The binder covers a patch of CutA, an archaeal divalent-cation tolerance protein, where a helix bearing aromatic and acidic side chains lies beside the end of a second helix and two proline-containing loops.

Target sequence: MVGGIWIVQTTLPGDWLEPYVGEWSSSLVQAGLAACVQRNRVTSVFLWDGAMESSEEWRVQIKTSGTKKDELVEAILNEHPYETPQIASWEAETTTDYAGWVEG

Starting 68-residue minibinder: RQSDPEVVRAFRADEPVVLAFVRENDPELARRYVEAEARGASDREMAELIRQIARLFIEVDRRNRKRR

In silico complex, binder last:
Amino acid sequence: MVGGIWIVQTTLPGDWLEPYVGEWSSSLVQAGLAACVQRNRVTSVFLWDGAMESSEEWRVQIKTSGTKKDELVEAILNEHPYETPQIASWEAETTTDYAGWVEG
Amino acid sequence: RQSDPEVVRAFRADEPVVLAFVRENDPELARRYVEAEARGASDREMAELIRQIARLFIEVDRRNRKRR
Repeated sequence: MVGGIWIVQTTLPGDWLEPYVGEWSSSLVQAGLAACVQRNRVTSVFLWDGAMESSEEWRVQIKTSGTKKDELVEAILNEHPYETPQIASWEAETTTDYAGWVEG
Repeated sequence: RQSDPEVVRAFRADEPVVLAFVRENDPELARRYVEAEARGASDREMAELIRQIARLFIEVDRRNRKRR
């Protein structure tokens, strides 16, 4: 493993229809901000205003390069249905070929 | 992108609720969808309309942001 990529993760409301999540995700790829976007259903548990909440969400995982990561995060913030969305990111090691593909 | 037949199939399950939303927020888009469906438009054309509906939903939901 020689290259690095960035993984950026967020969640979307579970009541979004899958085609909406697909279009939201496709727009990031079409803008050149993401090489790949994957989604799956999750159940989230958290405290909100002092109460324990449990809700269904779409987890969205995005693969991008270090040069695009900051612009990608800004785009997620601008397009997100929540005021304070969960966004977490980390650098990941990968194979040279895959890192090259993500970089473009 | 999902293939056009996949996009159309995924949309049909919720079509009545979605069309009510579209009529409320963009009556012209709703009319174009209904007219295209009535004349048997291709999966390509229907999928493009569904993507426009998805963009509408995303924008409306963004404008009505929740704290969480």

At the outset, the binder's fourth helix rests on target Trp16, Tyr20, Glu23 and Trp24, and its basic tail meets the target loop around Pro81. All structures and outcomes here are model predictions, and experiments might show otherwise. Each round mutates the working design, the best binder so far, and is compared with it.

In round 1, Val18→Gly is predicted to bind far more tightly than the start, and it becomes the working design. This position in the second helix only grazes target Leu17 and Tyr20 with either residue. However, binder Phe11 now settles against both, and binder Ile53 reaches Tyr20, suggesting that removing the valine lets other hydrophobic side chains close in.

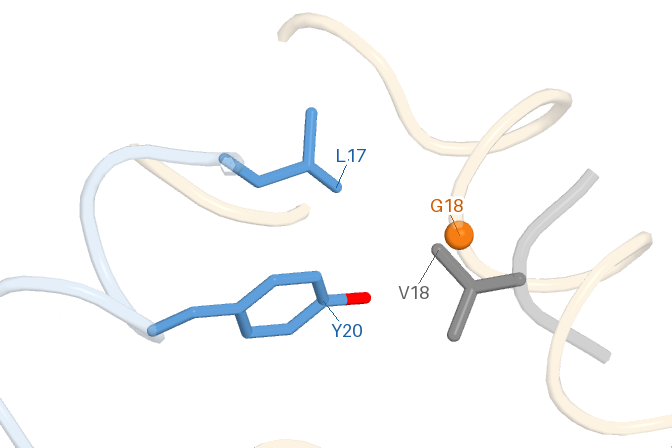
Val18→Gly near target Leu17 and Tyr20, with the old side chain in gray, the new residue in orange and the target's residues in blue. These views use one predicted model apiece and draw its polar contacts as dashes; the text follows the consensus of the predictions, so the two can differ.

Scoring of Arg67→Met in round 2 places it below the working design. The tail arginine lies against target Trp48 and shares a backbone hydrogen bond with target Thr84. Methionine trades both for contact with target Glu83, apparently a poorer anchor.

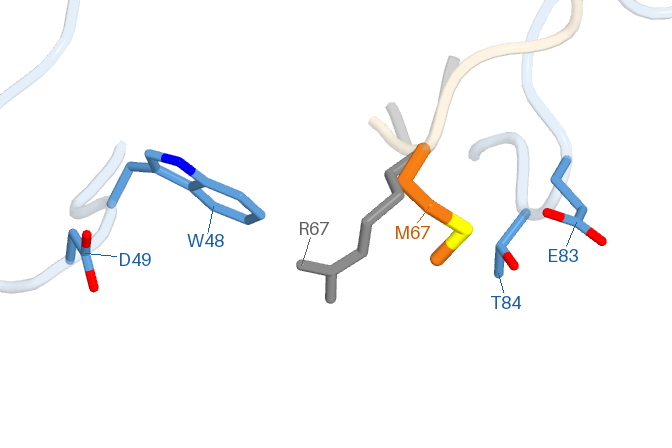
Arg67→Met with target Trp48, Asp49, Glu83 and Thr84.

In round 3, Arg62→Ala is predicted to weaken binding. Arginine extends from the fourth helix to target Glu79, whereas alanine merely brushes target Pro81. Binder Arg65 turns toward target Pro13 and Asp15, abandoning its hydrogen bonds to the target backbone at Asn78 and His80, and binder Phe11 leaves target Leu17. The cost may lie in this rearrangement.

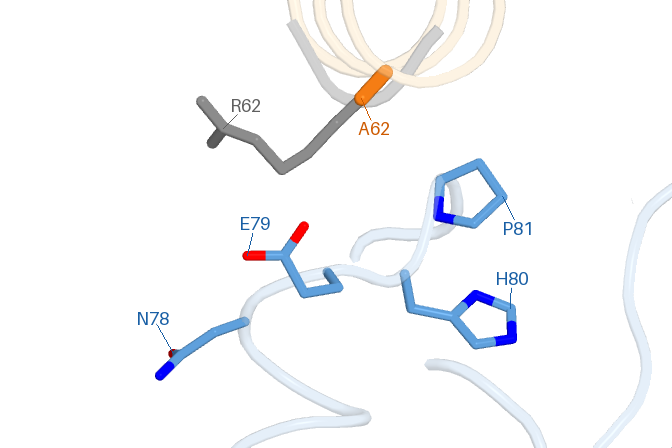
Arg62→Ala with target Asn78, Glu79, His80 and Pro81.

In round 4, the prediction flags Arg55→Phe as probably looser than the working design. On the fourth helix, arginine rests against target Glu23 and forms a salt bridge with it, while the uncharged ring finds no lasting partner. Binder Glu59 also ends up near the like charge of target Glu79, and the tail loses contacts with target Trp48 and Thr84. This acidic patch seems to favor a positive neighbor.

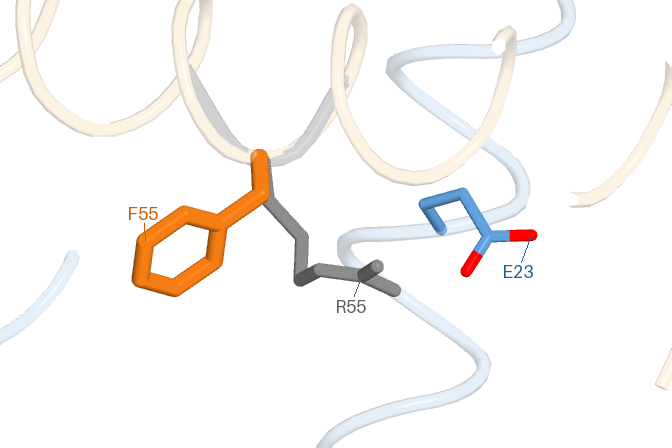
Arg55→Phe with target Glu23.

In round 5, scoring puts Phe57→Met/Arg65→Ala far below the working design. Beforehand, the phenylalanine on the fourth helix contacts target Trp16 and Tyr20, and the tail arginine hydrogen-bonds to the target backbone at Leu77, Asn78 and His80 while lying along Pro81 to Glu83. The variant cannot be placed reliably on the target, and neither mutation can be blamed individually.

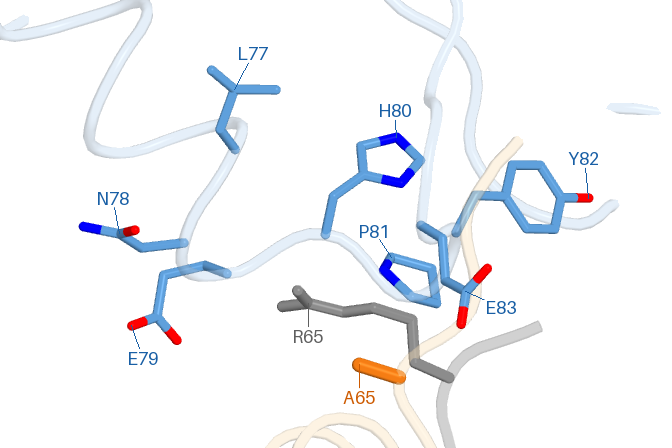
Arg65→Ala, with the variant laid onto the earlier design's pose, beside target Leu77 through Glu83.

In round 6, Lys66→Arg strengthens predicted binding and is carried forward. Lysine holds the target only through backbone hydrogen bonds to Pro81 and Glu83. Arginine keeps these, adds a salt bridge to target Asp15 and fits against target Pro13 and Tyr82. Since the charge is unchanged, its longer reach and flat guanidinium group probably matter. Binder Asp61 also gains contact with target Pro81, although binder Arg65 and Arg67 let go of target Tyr82 and Thr84, respectively.

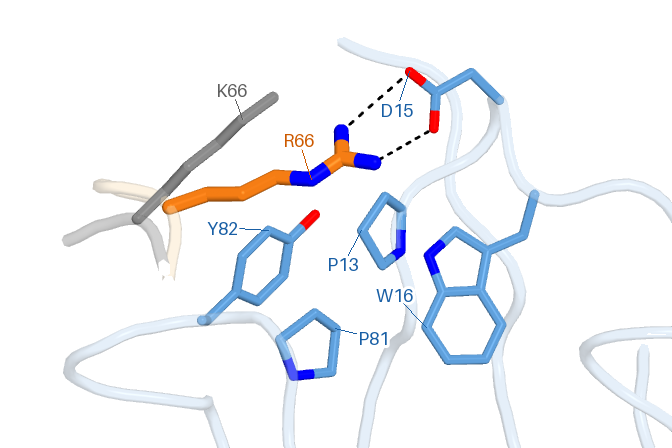
Lys66→Arg with target Pro13, Asp15, Trp16, Pro81 and Tyr82.

Gln2→Leu/Arg62→Asn, in round 7, is predicted to bind more loosely than the working design. Near the binder's N terminus, glutamine and leucine both only skim the target. Asparagine maintains the contact with target Glu79 and adds hydrogen bonds to the target backbone at Asn78 and His80. These apparent gains do not explain the decline, and the two mutations' effects cannot be separated.

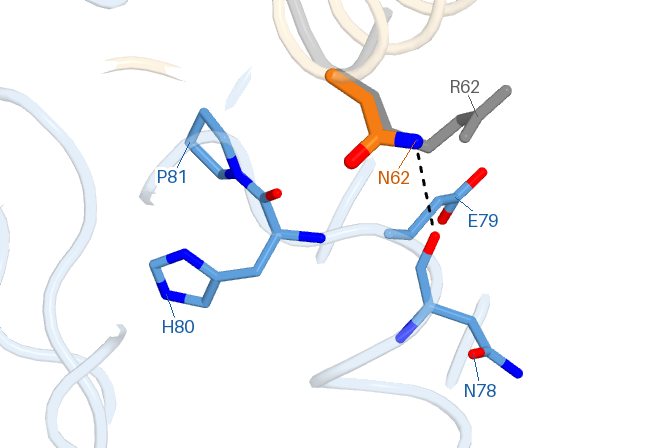
Arg62→Asn with target Asn78, Glu79, His80 and Pro81.

Round 8 scores Arg66→Met far below the working design. Methionine is long but uncharged, and it makes no stable contact. The salt bridge to target Asp15, the packing and even the backbone hydrogen bonds disappear, suggesting that the side chain helps seat this stretch of the tail.

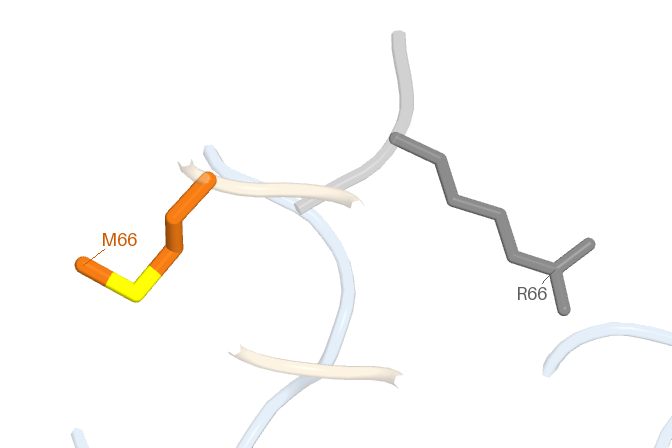
Arg66→Met, with the old binder laid onto the new pose and no target residue close enough to draw.

In round 9, Arg65→Trp is expected to weaken binding. Arginine donates hydrogen bonds to the target backbone at Asn78 and His80, where a helix ends; tryptophan instead leans on target Glu83. Helix ends of this kind expose carbonyl oxygens, which a positive group with several donors probably suits better than an indole does.

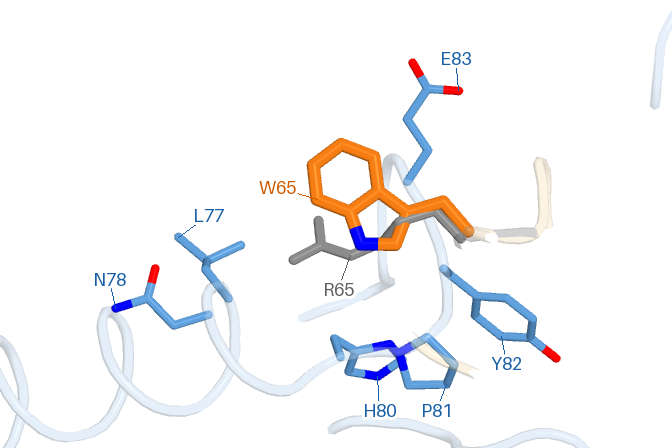
Arg65→Trp with target Leu77, Asn78 and His80 through Glu83.

In round 10, the prediction flags Arg66→Glu as probably far looser than the working design. Glutamate retains none of arginine's contacts, plausibly because target Asp15 and Glu83 repel it. The disturbance spreads, as binder Phe11 leaves target Tyr20 and binder Arg68 loses its salt bridge to target Glu57.

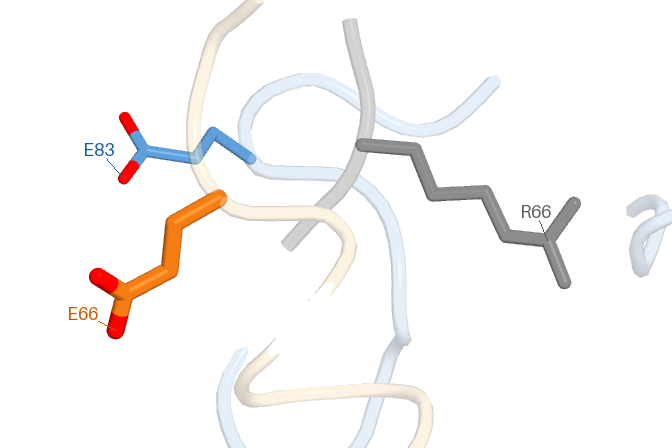
Arg66→Glu near target Glu83, with the old binder laid onto the new pose.

Scoring of Arg68→Gln in round 11 places it level with the working design, which keeps its arginine. That terminal residue hydrogen-bonds to target Thr11 and pairs with target Glu57, while glutamine has no persistent partner. Such contacts at a presumably mobile chain end appear to add little.

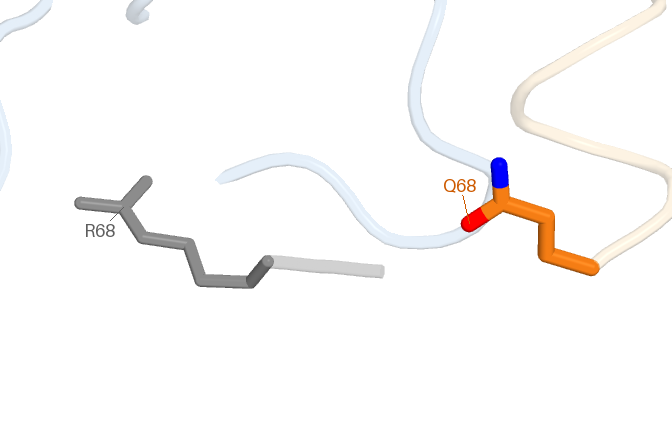
Arg68→Gln, with the old binder laid onto the new pose and no target residue close enough to draw.

In round 12, Arg66→Ile greatly weakens modelled binding. Isoleucine preserves both backbone hydrogen bonds and the contact with target Tyr82, but loses target Pro13 and the salt bridge to Asp15. Backbone pairing with a hydrophobic side chain therefore seems an inadequate substitute for a long, positive residue.

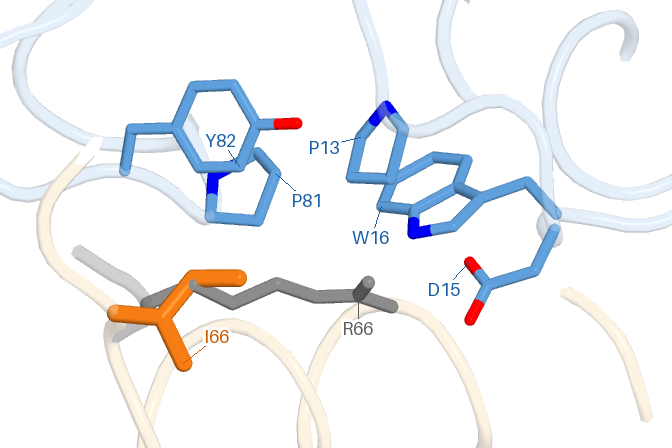
Arg66→Ile with target Pro13, Asp15, Trp16, Pro81 and Tyr82.

In round 13, the prediction flags Arg62→Ala as probably tighter, and the mutation joins the working design. Alanine keeps the contact with target Glu79, which now also meets binder Ile58 and forms a salt bridge with binder Arg55, perhaps because the smaller residue makes room. The same mutation fares worse in round 3, and the two backgrounds differ only by Lys66→Arg. One reading is that, with binder Arg66 occupying target Asp15, binder Arg65 is no longer drawn there.

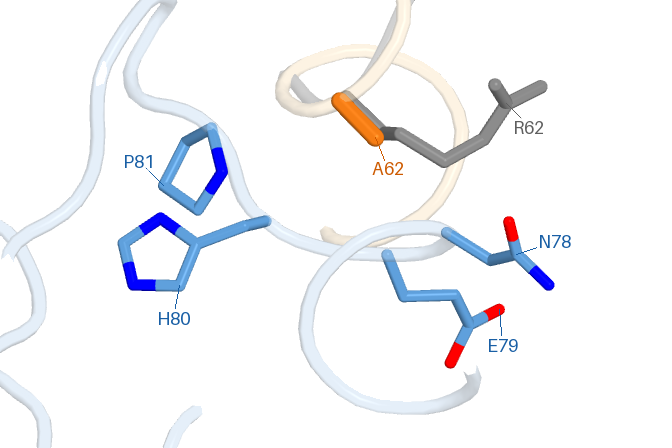
Arg62→Ala with target Asn78, Glu79, His80 and Pro81.

Round 14 scores Phe57→Ile below the working design. Both side chains touch target Trp16 and Tyr20, and binder Arg65 even gains contacts, so the interactions offer no clear explanation. The lower helix propensity of a β-branched residue may contribute.

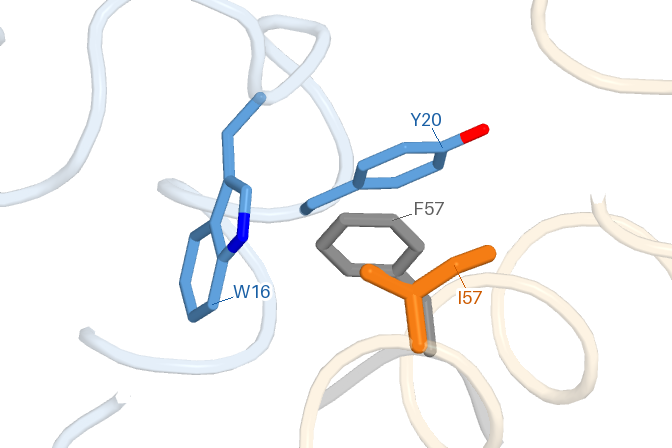
Phe57→Ile with target Trp16 and Tyr20.

In round 15, Phe57→Trp is predicted to weaken binding. The larger ring still meets target Trp16 and Tyr20, but binder Ile58 loses target Glu79, and binder Asp61 leaves target Pro81 and sits near the like-charged target Asp15. The added bulk may nudge the helix out of place.

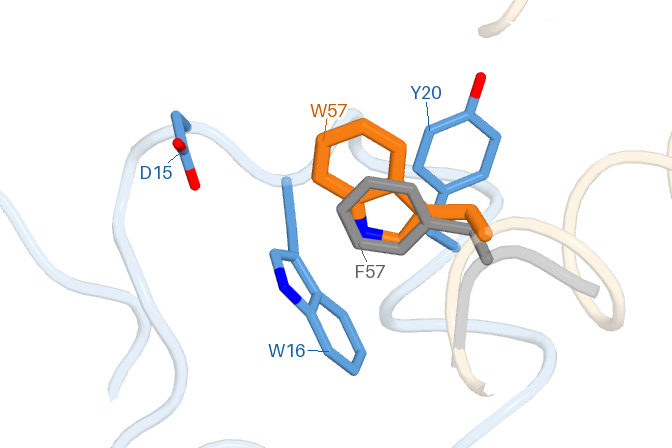
Phe57→Trp with target Asp15, Trp16 and Tyr20.

In round 16, the prediction flags Glu48→Asp/Phe57→Lys as probably tighter, and both mutations are kept. Neither acid at binder position 48, in the fourth helix, engages the target steadily. Lysine takes over the contacts with target Trp16 and Tyr20, where its methylenes could lie on the rings and its charge could attract their π electrons. Binder Arg65 gains contacts with target Asn78, Pro81 and Tyr82, but it does so in round 14 too. Neither mutation is tested alone, so the credit belongs to the pair.

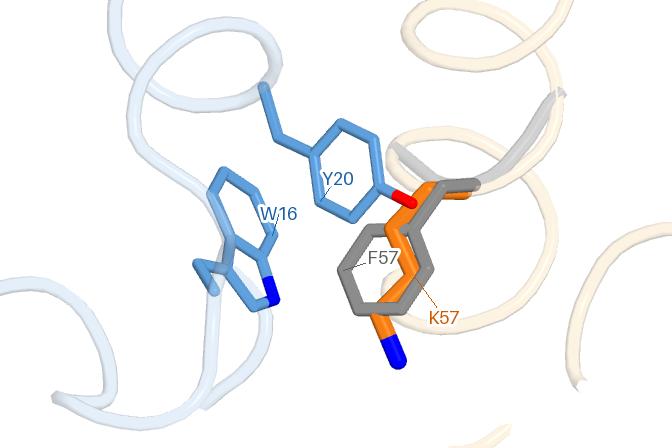
Phe57→Lys with target Trp16 and Tyr20.

Scoring of Ile50→Arg/Arg66→Val in round 17 places it far below the working design. The pair replaces a fourth-helix isoleucine resting on target Pro19 and the arginine paired with target Asp15, and no reliable binding mode emerges. Earlier losses at position 66 make valine a plausible cause, though its share is not isolated.

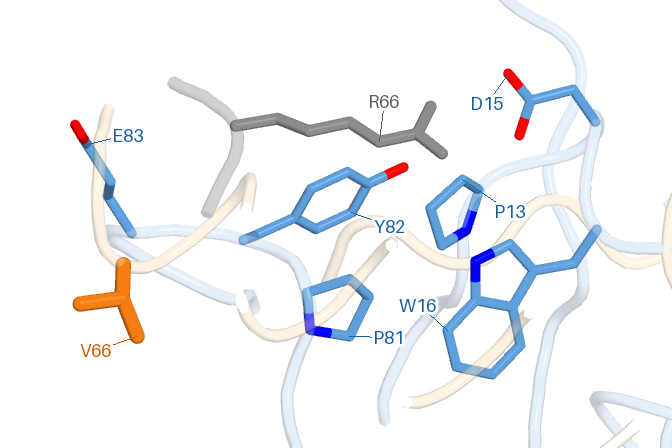
Arg66→Val, with the variant laid onto the earlier design's pose, beside target Pro13, Asp15, Trp16 and Pro81 through Glu83.

The best design overall is that of round 16, carrying Val18→Gly/Glu48→Asp/Phe57→Lys/Arg62→Ala/Lys66→Arg. It ranks far above the start, with a confidently predicted interface.

Final sequence: RQSDPEVVRAFRADEPVGLAFVRENDPELARRYVEAEARGASDREMADLIRQIARLKIEVDARNRRRR

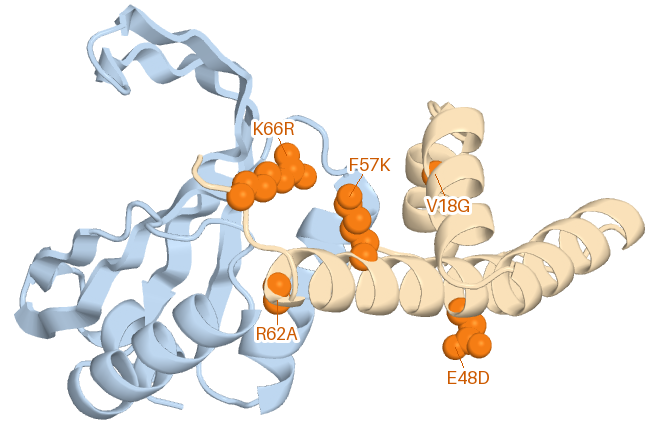
The final complex, with the target in pale blue, the binder in pale orange and the side chains that differ from the start as orange spheres.

Against this target, the predictions favor hydrophobic packing flanked by well-placed positive charges. Binder Phe11, Ile50, Ile53, Ala54 and Ile58 cover the target surface from Trp16 to Trp24, aided by glycine at binder position 18. Arginine is preferred at binder position 55 for target Glu23 and Glu79, at 65 for the target's helix-end backbone, at 67 near target Trp48 and Asp49, and most clearly at 66 for target Asp15. Binder position 68 tolerates glutamine. Lysine at binder position 57 is favored together with Asp48, and alanine at 62 only once Arg66 is present. The changes to avoid are isoleucine or tryptophan at 57, hydrophobic replacements at 55, 65 and 67, and above all a hydrophobic or acidic residue at 66.